# Mutating a nanobody against a Streptomyces SCP domain-containing protein

Target, an SCP domain-containing protein from Streptomyces: MLLAFLSCAPPARAGRPASSSPAGGDAVVAGLNQLRAGAGCAAVRLRASLRRAAQGHSSDMAAHRHLTHTGTDGSAPQDRMRTAGYRPVATGEVIEVGPAGADAAVAEWMAGPPHRAILLTCRYTDAGVGRTDSPDGAWWTLDLASRGCRPPSAGNCRTEKRRCACGAGGRRDG

Starting nanobody, numbered sequentially along the chain: DVQLQESGGGLVQAGGSLRLSCAASGSISSFYQVGWWRQAPGKEREFVARINKYKLIELADSVKGRFTISIDSAENTLALQMNRLKPEDTAVYYCFAIDGRIYWGQGTQVTVSS

All structures and effects on binding described here came from computation rather than experiment.

## 1. Positions 32, 33 and 100

The first round mutated the nanobody's tyrosine 32 to arginine, glutamine 33 to arginine and glycine 100 to isoleucine. In CDR1, Tyr32 had contacted target Leu67, Glu96 and His115, and Gln33 had hydrogen-bonded to Glu96 and the Val97 backbone. In CDR3, Gly100 had paired backbones with Leu67. Predicted affinity fell sharply. No reliable pose emerged, leaving the cause unresolved.

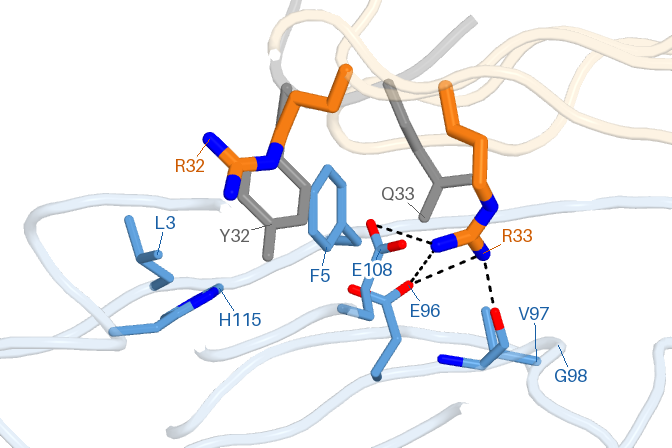
Tyrosine 32 and glutamine 33 to arginine near Glu96 and Val97, with old side chains gray, new ones orange and target residues blue. Only one of the repeated predictions is pictured each time, with dashes for its possible hydrogen bonds; a bond that most other predictions lack is treated as absent in the text.

## 2. Positions 58 and 102

Glutamate 58, in CDR2 near the like-charged target Glu108, was mutated to glutamine, and isoleucine 102, against target Val97, Asp136 and Trp139, to valine. The variant outperformed the start in silico and became the incumbent. Gln58 hydrogen-bonded to the backbone of target Ala104, while Val102 retained Asp136 and Trp139. Relief of charge repulsion plausibly helped, although neither mutation was tested alone.

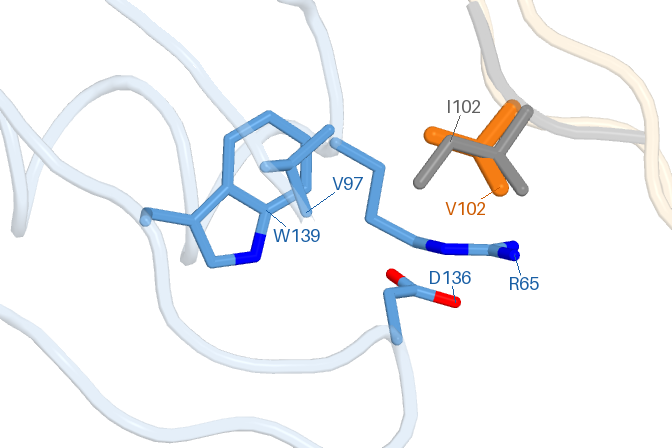
Isoleucine 102 to valine, with target Val97, Asp136 and Trp139.

## 3. Positions 98, 101 and 102

This round changed CDR3 isoleucine 98 to valine, arginine 101 to glutamate and valine 102 to alanine. Ile98 had grazed target Leu67 and Val97, Arg101 had engaged His66 and the His64 backbone, and Val102 had met Asp136 and Trp139. The mutations were predicted to impair binding severely, and the placement was uncertain. Shorter side chains may have left too little packing surface.

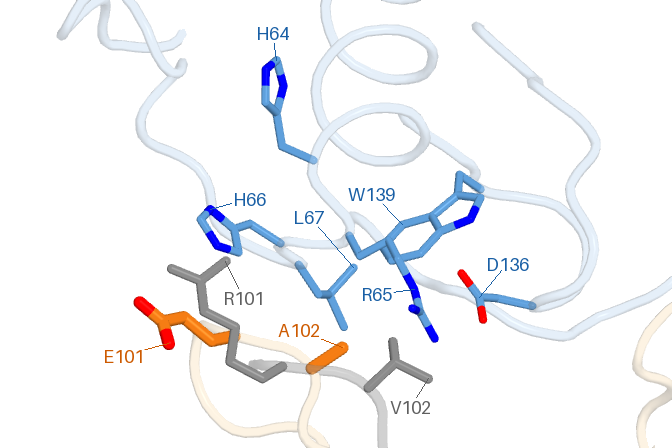
Arginine 101 to glutamate and valine 102 to alanine, with target His66, Asp136 and Trp139.

## 4. Positions 29, 52 and 101

The mutations were serine 29 to proline, asparagine 52 to threonine and arginine 101 to tyrosine. Ser29 had lacked lasting contacts, Asn52 had hydrogen-bonded to target Glu108, and Arg101 had engaged His64 and His66. Predicted affinity rose, and this variant became the incumbent.

Pro29 made no lasting contact either, Thr52 only brushed Glu108, and Tyr101 lay against His66. The nanobody's Tyr32 gained a hydrogen bond to Glu108, while its Arg50 lost a salt bridge there. An aromatic ring may suit the histidine, but the contributions could not be separated.

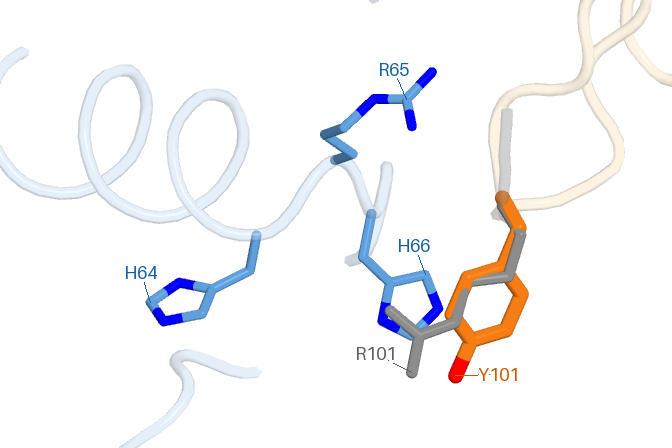
Arginine 101 to tyrosine, with target His64, Arg65 and His66.

## 5. Positions 32 and 58

Tyrosine 32, touching target Leu67, Glu108 and His115, was mutated to lysine, and glutamine 58, bonded to the target Ala104 backbone, to arginine. The pair underperformed the incumbent by a wide margin in silico. Although positive charges might seem suited to the vicinity of Glu108, no dependable pose supported that idea.

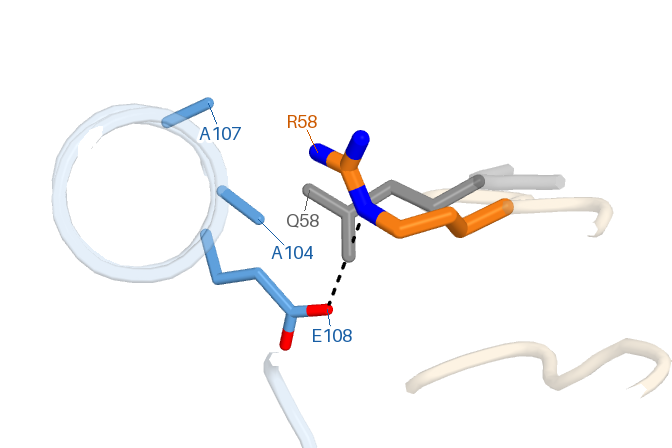
Glutamine 58 to arginine, with target Ala104, Ala107 and Glu108.

## 6. Positions 52, 56 and 101

Next came threonine 52 to valine, leucine 56 to methionine and tyrosine 101 to glutamate. Thr52 had skimmed target Glu108, Leu56 had covered helical Ala107, Glu108 and Ala111, and Tyr101 had rested on His66. Predicted affinity dropped steeply, without a settled pose. Glu101 had also featured in round 3, suggesting that a carboxylate suited this position poorly.

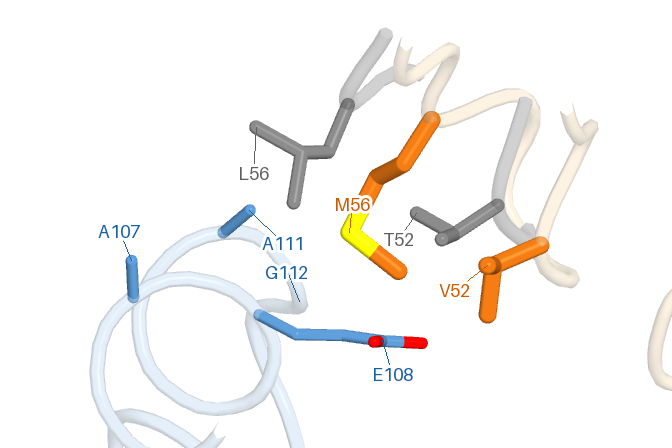
Leucine 56 to methionine and threonine 52 to valine, with target Ala107, Glu108 and Ala111.

## 7. Positions 32, 58 and 98

This variant combined tyrosine 32 to arginine, glutamine 58 to leucine and isoleucine 98 to phenylalanine. The original residues had contacted, respectively, target Leu67, Glu108 and His115; Ala104; and Leu67 and Val97. Binding was predicted to be greatly impaired, and the nanobody could not be placed reliably. Leucine's inability to keep the Ala104 hydrogen bond was one possible cause.

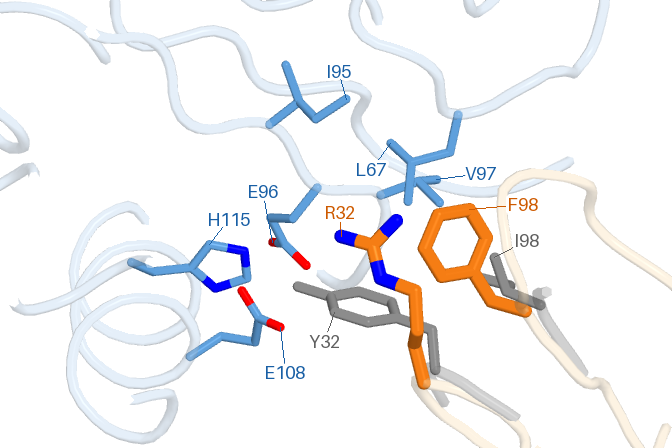
Tyrosine 32 to arginine and isoleucine 98 to phenylalanine, overlaid on the earlier pose near target Leu67, Val97 and Glu108.

## 8. Positions 32 and 100

Tyrosine 32 to lysine was paired with glycine 100 to glutamate. Tyr32 had touched target Leu67, Glu108 and His115, and Gly100 had offered only its backbone bond to Leu67. The modelled interface improved, making this the incumbent.

Lys32 merely grazed Leu67. Glu100 kept the backbone bond and added a hydrogen bond to target His66, as did the neighbouring Tyr101, although the nanobody's Tyr54 left target Pro114. The closer engagement of His66 probably outweighed the lost contacts, and Tyr32 was evidently dispensable in this combination.

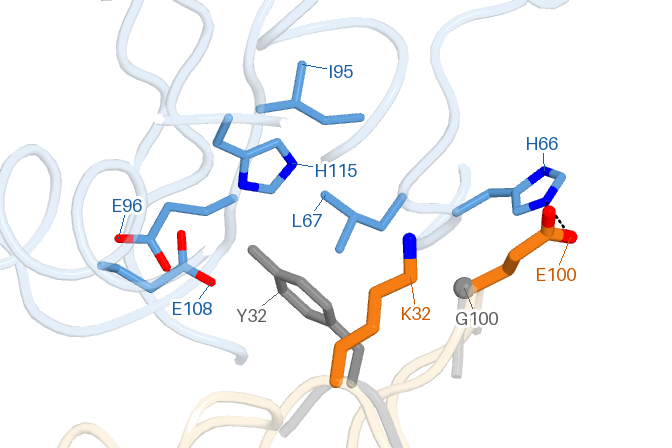
Tyrosine 32 to lysine and glycine 100 to glutamate, with target His66, Leu67 and Glu108.

## 9. Positions 50, 56 and 58

CDR2 received arginine 50 to histidine, leucine 56 to tyrosine and glutamine 58 to phenylalanine. Arg50 had formed a salt bridge with target Glu96, bonded to the Val97 and Ala104 backbones and touched Pro99 and Glu108. Leu56 had covered Ala107, Glu108 and Ala111, and Gln58 had bonded to Ala104. Predicted affinity fell.

His50 hydrogen-bonded to Glu108, Tyr56 touched only Ala111, and Phe58 lay on Ala107 and Glu108. The rings apparently could not make up for the lost salt bridge and backbone bonds.

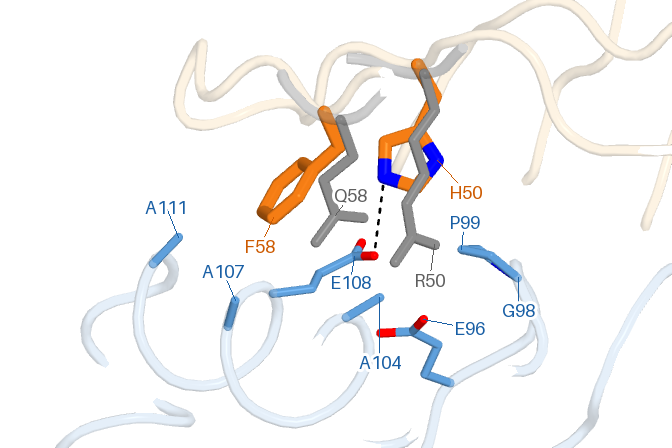
Arginine 50 to histidine and glutamine 58 to phenylalanine, with target Glu96, Ala104 and Glu108.

## 10. Positions 33, 58 and 100

Glutamine 33 to alanine, glutamine 58 to arginine and glutamate 100 to glutamine altered residues hydrogen-bonded, respectively, to target Val97, to Ala104, and to His66 and Leu67. The modelled interface deteriorated markedly. Gln100 preserved its bonds, but Ala33 lost contact and Arg58 touched Ala104 without bonding. These losses may have outweighed a salt bridge regained between the nanobody's Arg50 and target Glu108.

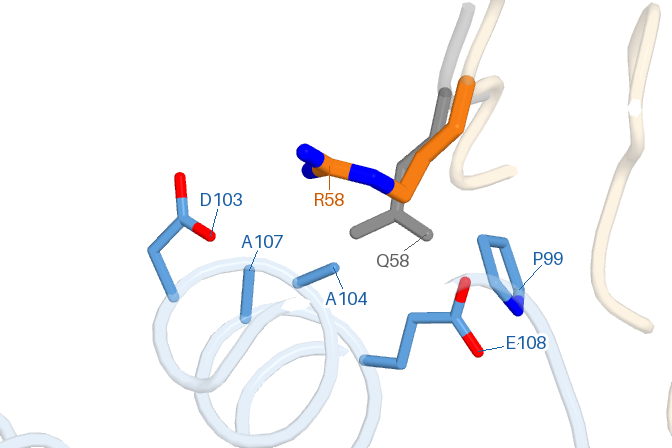
Glutamine 58 to arginine, with target Pro99, Ala104 and Glu108.

## 11. Positions 58 and 101

Glutamine 58 was mutated to leucine and tyrosine 101 to leucine, at sites hydrogen-bonded to target Ala104 and His66, respectively. In silico, the variant badly underperformed the incumbent. No trustworthy pose was obtained, but aliphatic side chains could not have supplied those bonds.

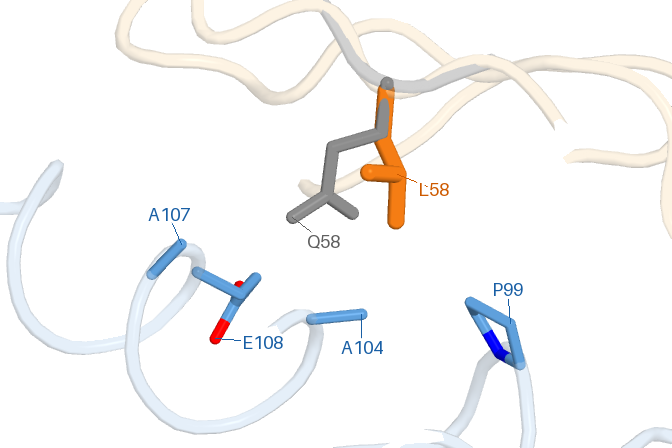
Glutamine 58 to leucine, overlaid on the earlier pose near target Ala104 and Glu108.

## 12. Positions 52 and 101

The round tested threonine 52 to glutamine and tyrosine 101 to phenylalanine. Thr52 had scarcely reached target Glu108, whereas Tyr101 had both packed against and bonded to His66. A large fall in predicted affinity followed.

Gln52 gained a hydrogen bond to Glu108, while Phe101, lacking the hydroxyl, retained only packing. The nanobody's Arg50 and Gln58 also lost backbone bonds to target Val97 and Ala104, respectively, so the new bond seemed a poor exchange.

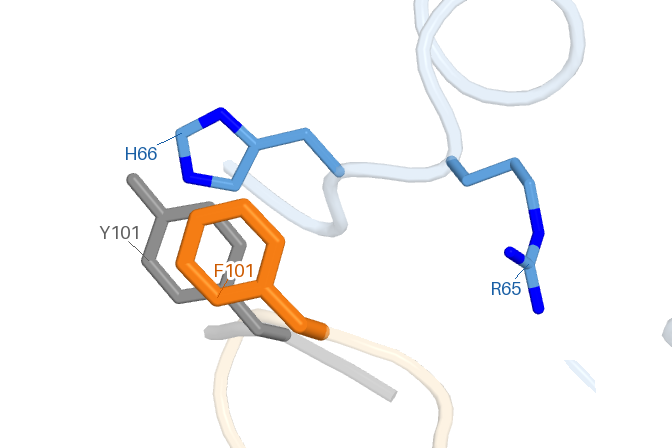
Tyrosine 101 to phenylalanine, with target Arg65 and His66.

## 13. Positions 56 and 101

Leucine 56, spanning target Ala107, Glu108 and Ala111, was mutated to isoleucine, and tyrosine 101, bonded to target His66, to phenylalanine. The modelled interface deteriorated substantially. Ile56 retained only Ala111, Phe101 lacked the His66 bond, and the same Arg50 and Gln58 backbone bonds disappeared. This recurrence pointed to the shared Phe101, without isolating it.

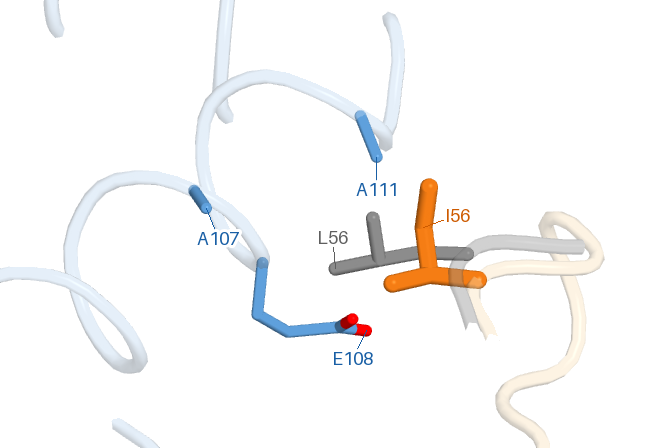
Leucine 56 to isoleucine, with target Ala107, Glu108 and Ala111.

## 14. Positions 52 and 56

Threonine 52 to leucine and leucine 56 to serine changed the residue skimming target Glu108 and the one covering Ala107, Glu108 and Ala111. These mutations were predicted to impair binding heavily. The pose was unresolved, but serine was perhaps too small and polar to replace leucine against the alanines.

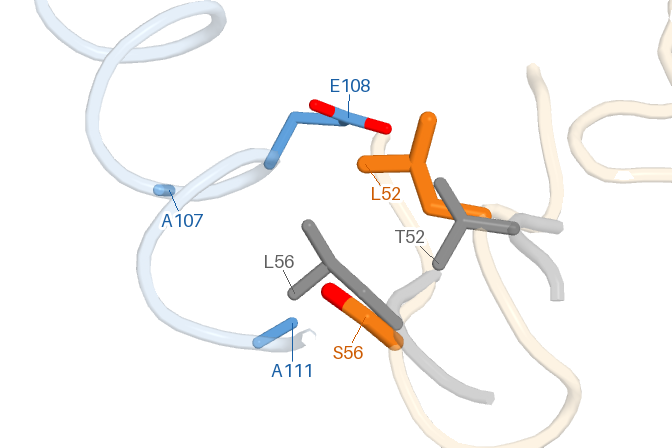
Leucine 56 to serine and threonine 52 to leucine, overlaid on the earlier pose near target Ala107, Glu108 and Ala111.

## 15. Positions 32, 56 and 101

Lysine 32 to valine accompanied leucine 56 to isoleucine and tyrosine 101 to phenylalanine. The old residues had grazed target Leu67, covered the Glu108 helix and bonded to His66, respectively. Predicted affinity again fell far below the incumbent's, with no credible pose. Val32 thus failed to rescue the pair from round 13.

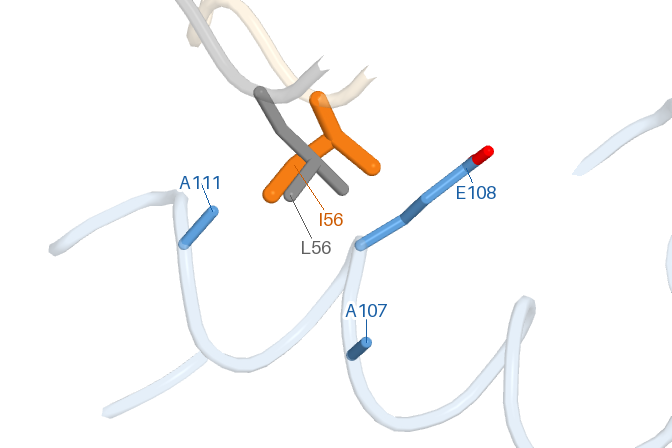
Leucine 56 to isoleucine, with target Ala107, Glu108 and Ala111.

## 16. Positions 33 and 54

Glutamine 33, bonded to the target Val97 backbone, was mutated to alanine, and tyrosine 54, lying on target Ala111, Gly112 and Pro113, to tryptophan. Predicted affinity was essentially unchanged, and the incumbent was retained.

Ala33 lost contact, while the larger Trp54 extended to target Pro114. The nanobody's Arg50 gained a salt bridge to Glu108, but its framework Trp37 and Phe47 left target Pro99. Gains and losses may have cancelled.

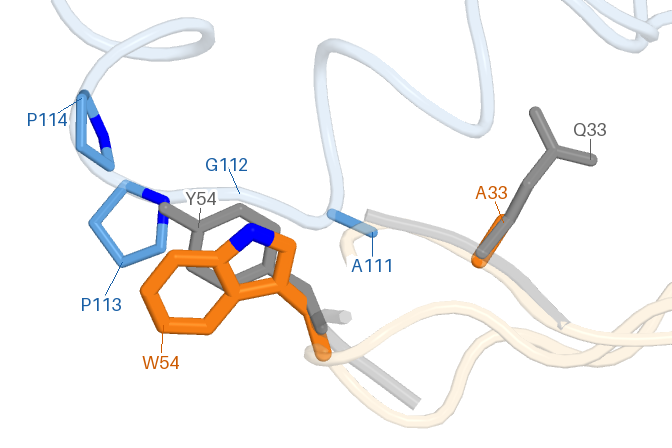
Tyrosine 54 to tryptophan and glutamine 33 to alanine, with the old binder overlaid on the new pose near target Ala111, Pro113 and Pro114.

## 17. Positions 50 and 100

The mutations were arginine 50 to proline and glutamate 100 to aspartate. Arg50 had linked target Glu96, Val97, Pro99, Ala104 and Glu108, and Glu100 had bonded to His66 and Leu67. The variant greatly underperformed in silico and yielded no reliable pose. Proline could not reproduce arginine's polar network, and aspartate may have been too short to reach His66.

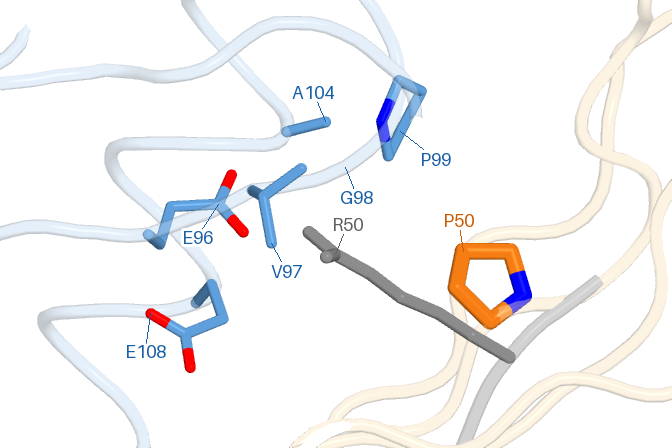
Arginine 50 to proline, overlaid on the earlier pose near target Glu96, Val97 and Ala104.

## What the predictions favored

The best design came from round 8 and far outperformed the start in silico, with a confidently modelled interface. It carried Pro29, Lys32, Thr52, Gln58, Glu100, Tyr101 and Val102.

Final sequence: DVQLQESGGGLVQAGGSLRLSCAASGSIPSFKQVGWWRQAPGKEREFVARITKYKLIQLADSVKGRFTISIDSAENTLALQMNRLKPEDTAVYYCFAIDEYVYWGQGTQVTVSS

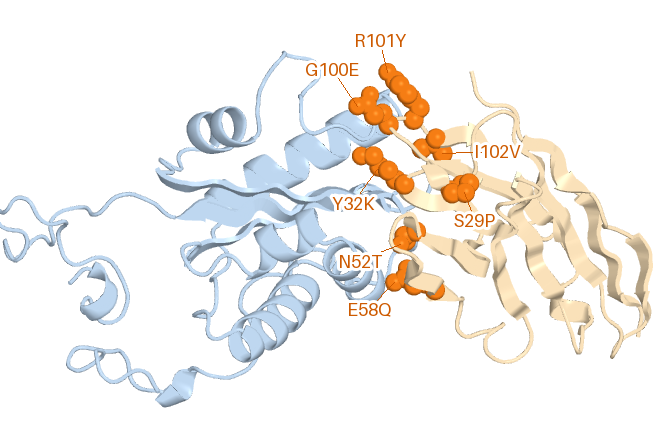
The final complex, with the target pale blue, the nanobody pale orange and side chains differing from the start as orange spheres.

The predictions favored a long, positive side chain at nanobody position 50, where arginine reached target Glu96 and nearby backbone, and a neutral amide at 58 for the Ala104 backbone. At target His66 they favored hydrogen-bonding partners, Glu100 and Tyr101, alongside backbone pairing with Leu67.

Packing was best served by leucine at 56 on the target's Ala107–Ala111 helix, an aromatic ring at 54 near Pro113, and valine at 102 against Asp136 and Trp139. In the framework, Trp37 and Phe47 covered target Pro99, and Trp104 bonded to Asp136. Nanobody positions 29, 32 and 52 made little final contact, and Gln33's bond to target Val97 appeared expendable alongside Trp54.

The predictions disfavored replacing Arg50 or Leu56, placing charged or hydrophobic residues at 58, and exchanging Tyr101 for phenylalanine, leucine or glutamate. Because mutations were always tested in groups, these preferences remained inferences.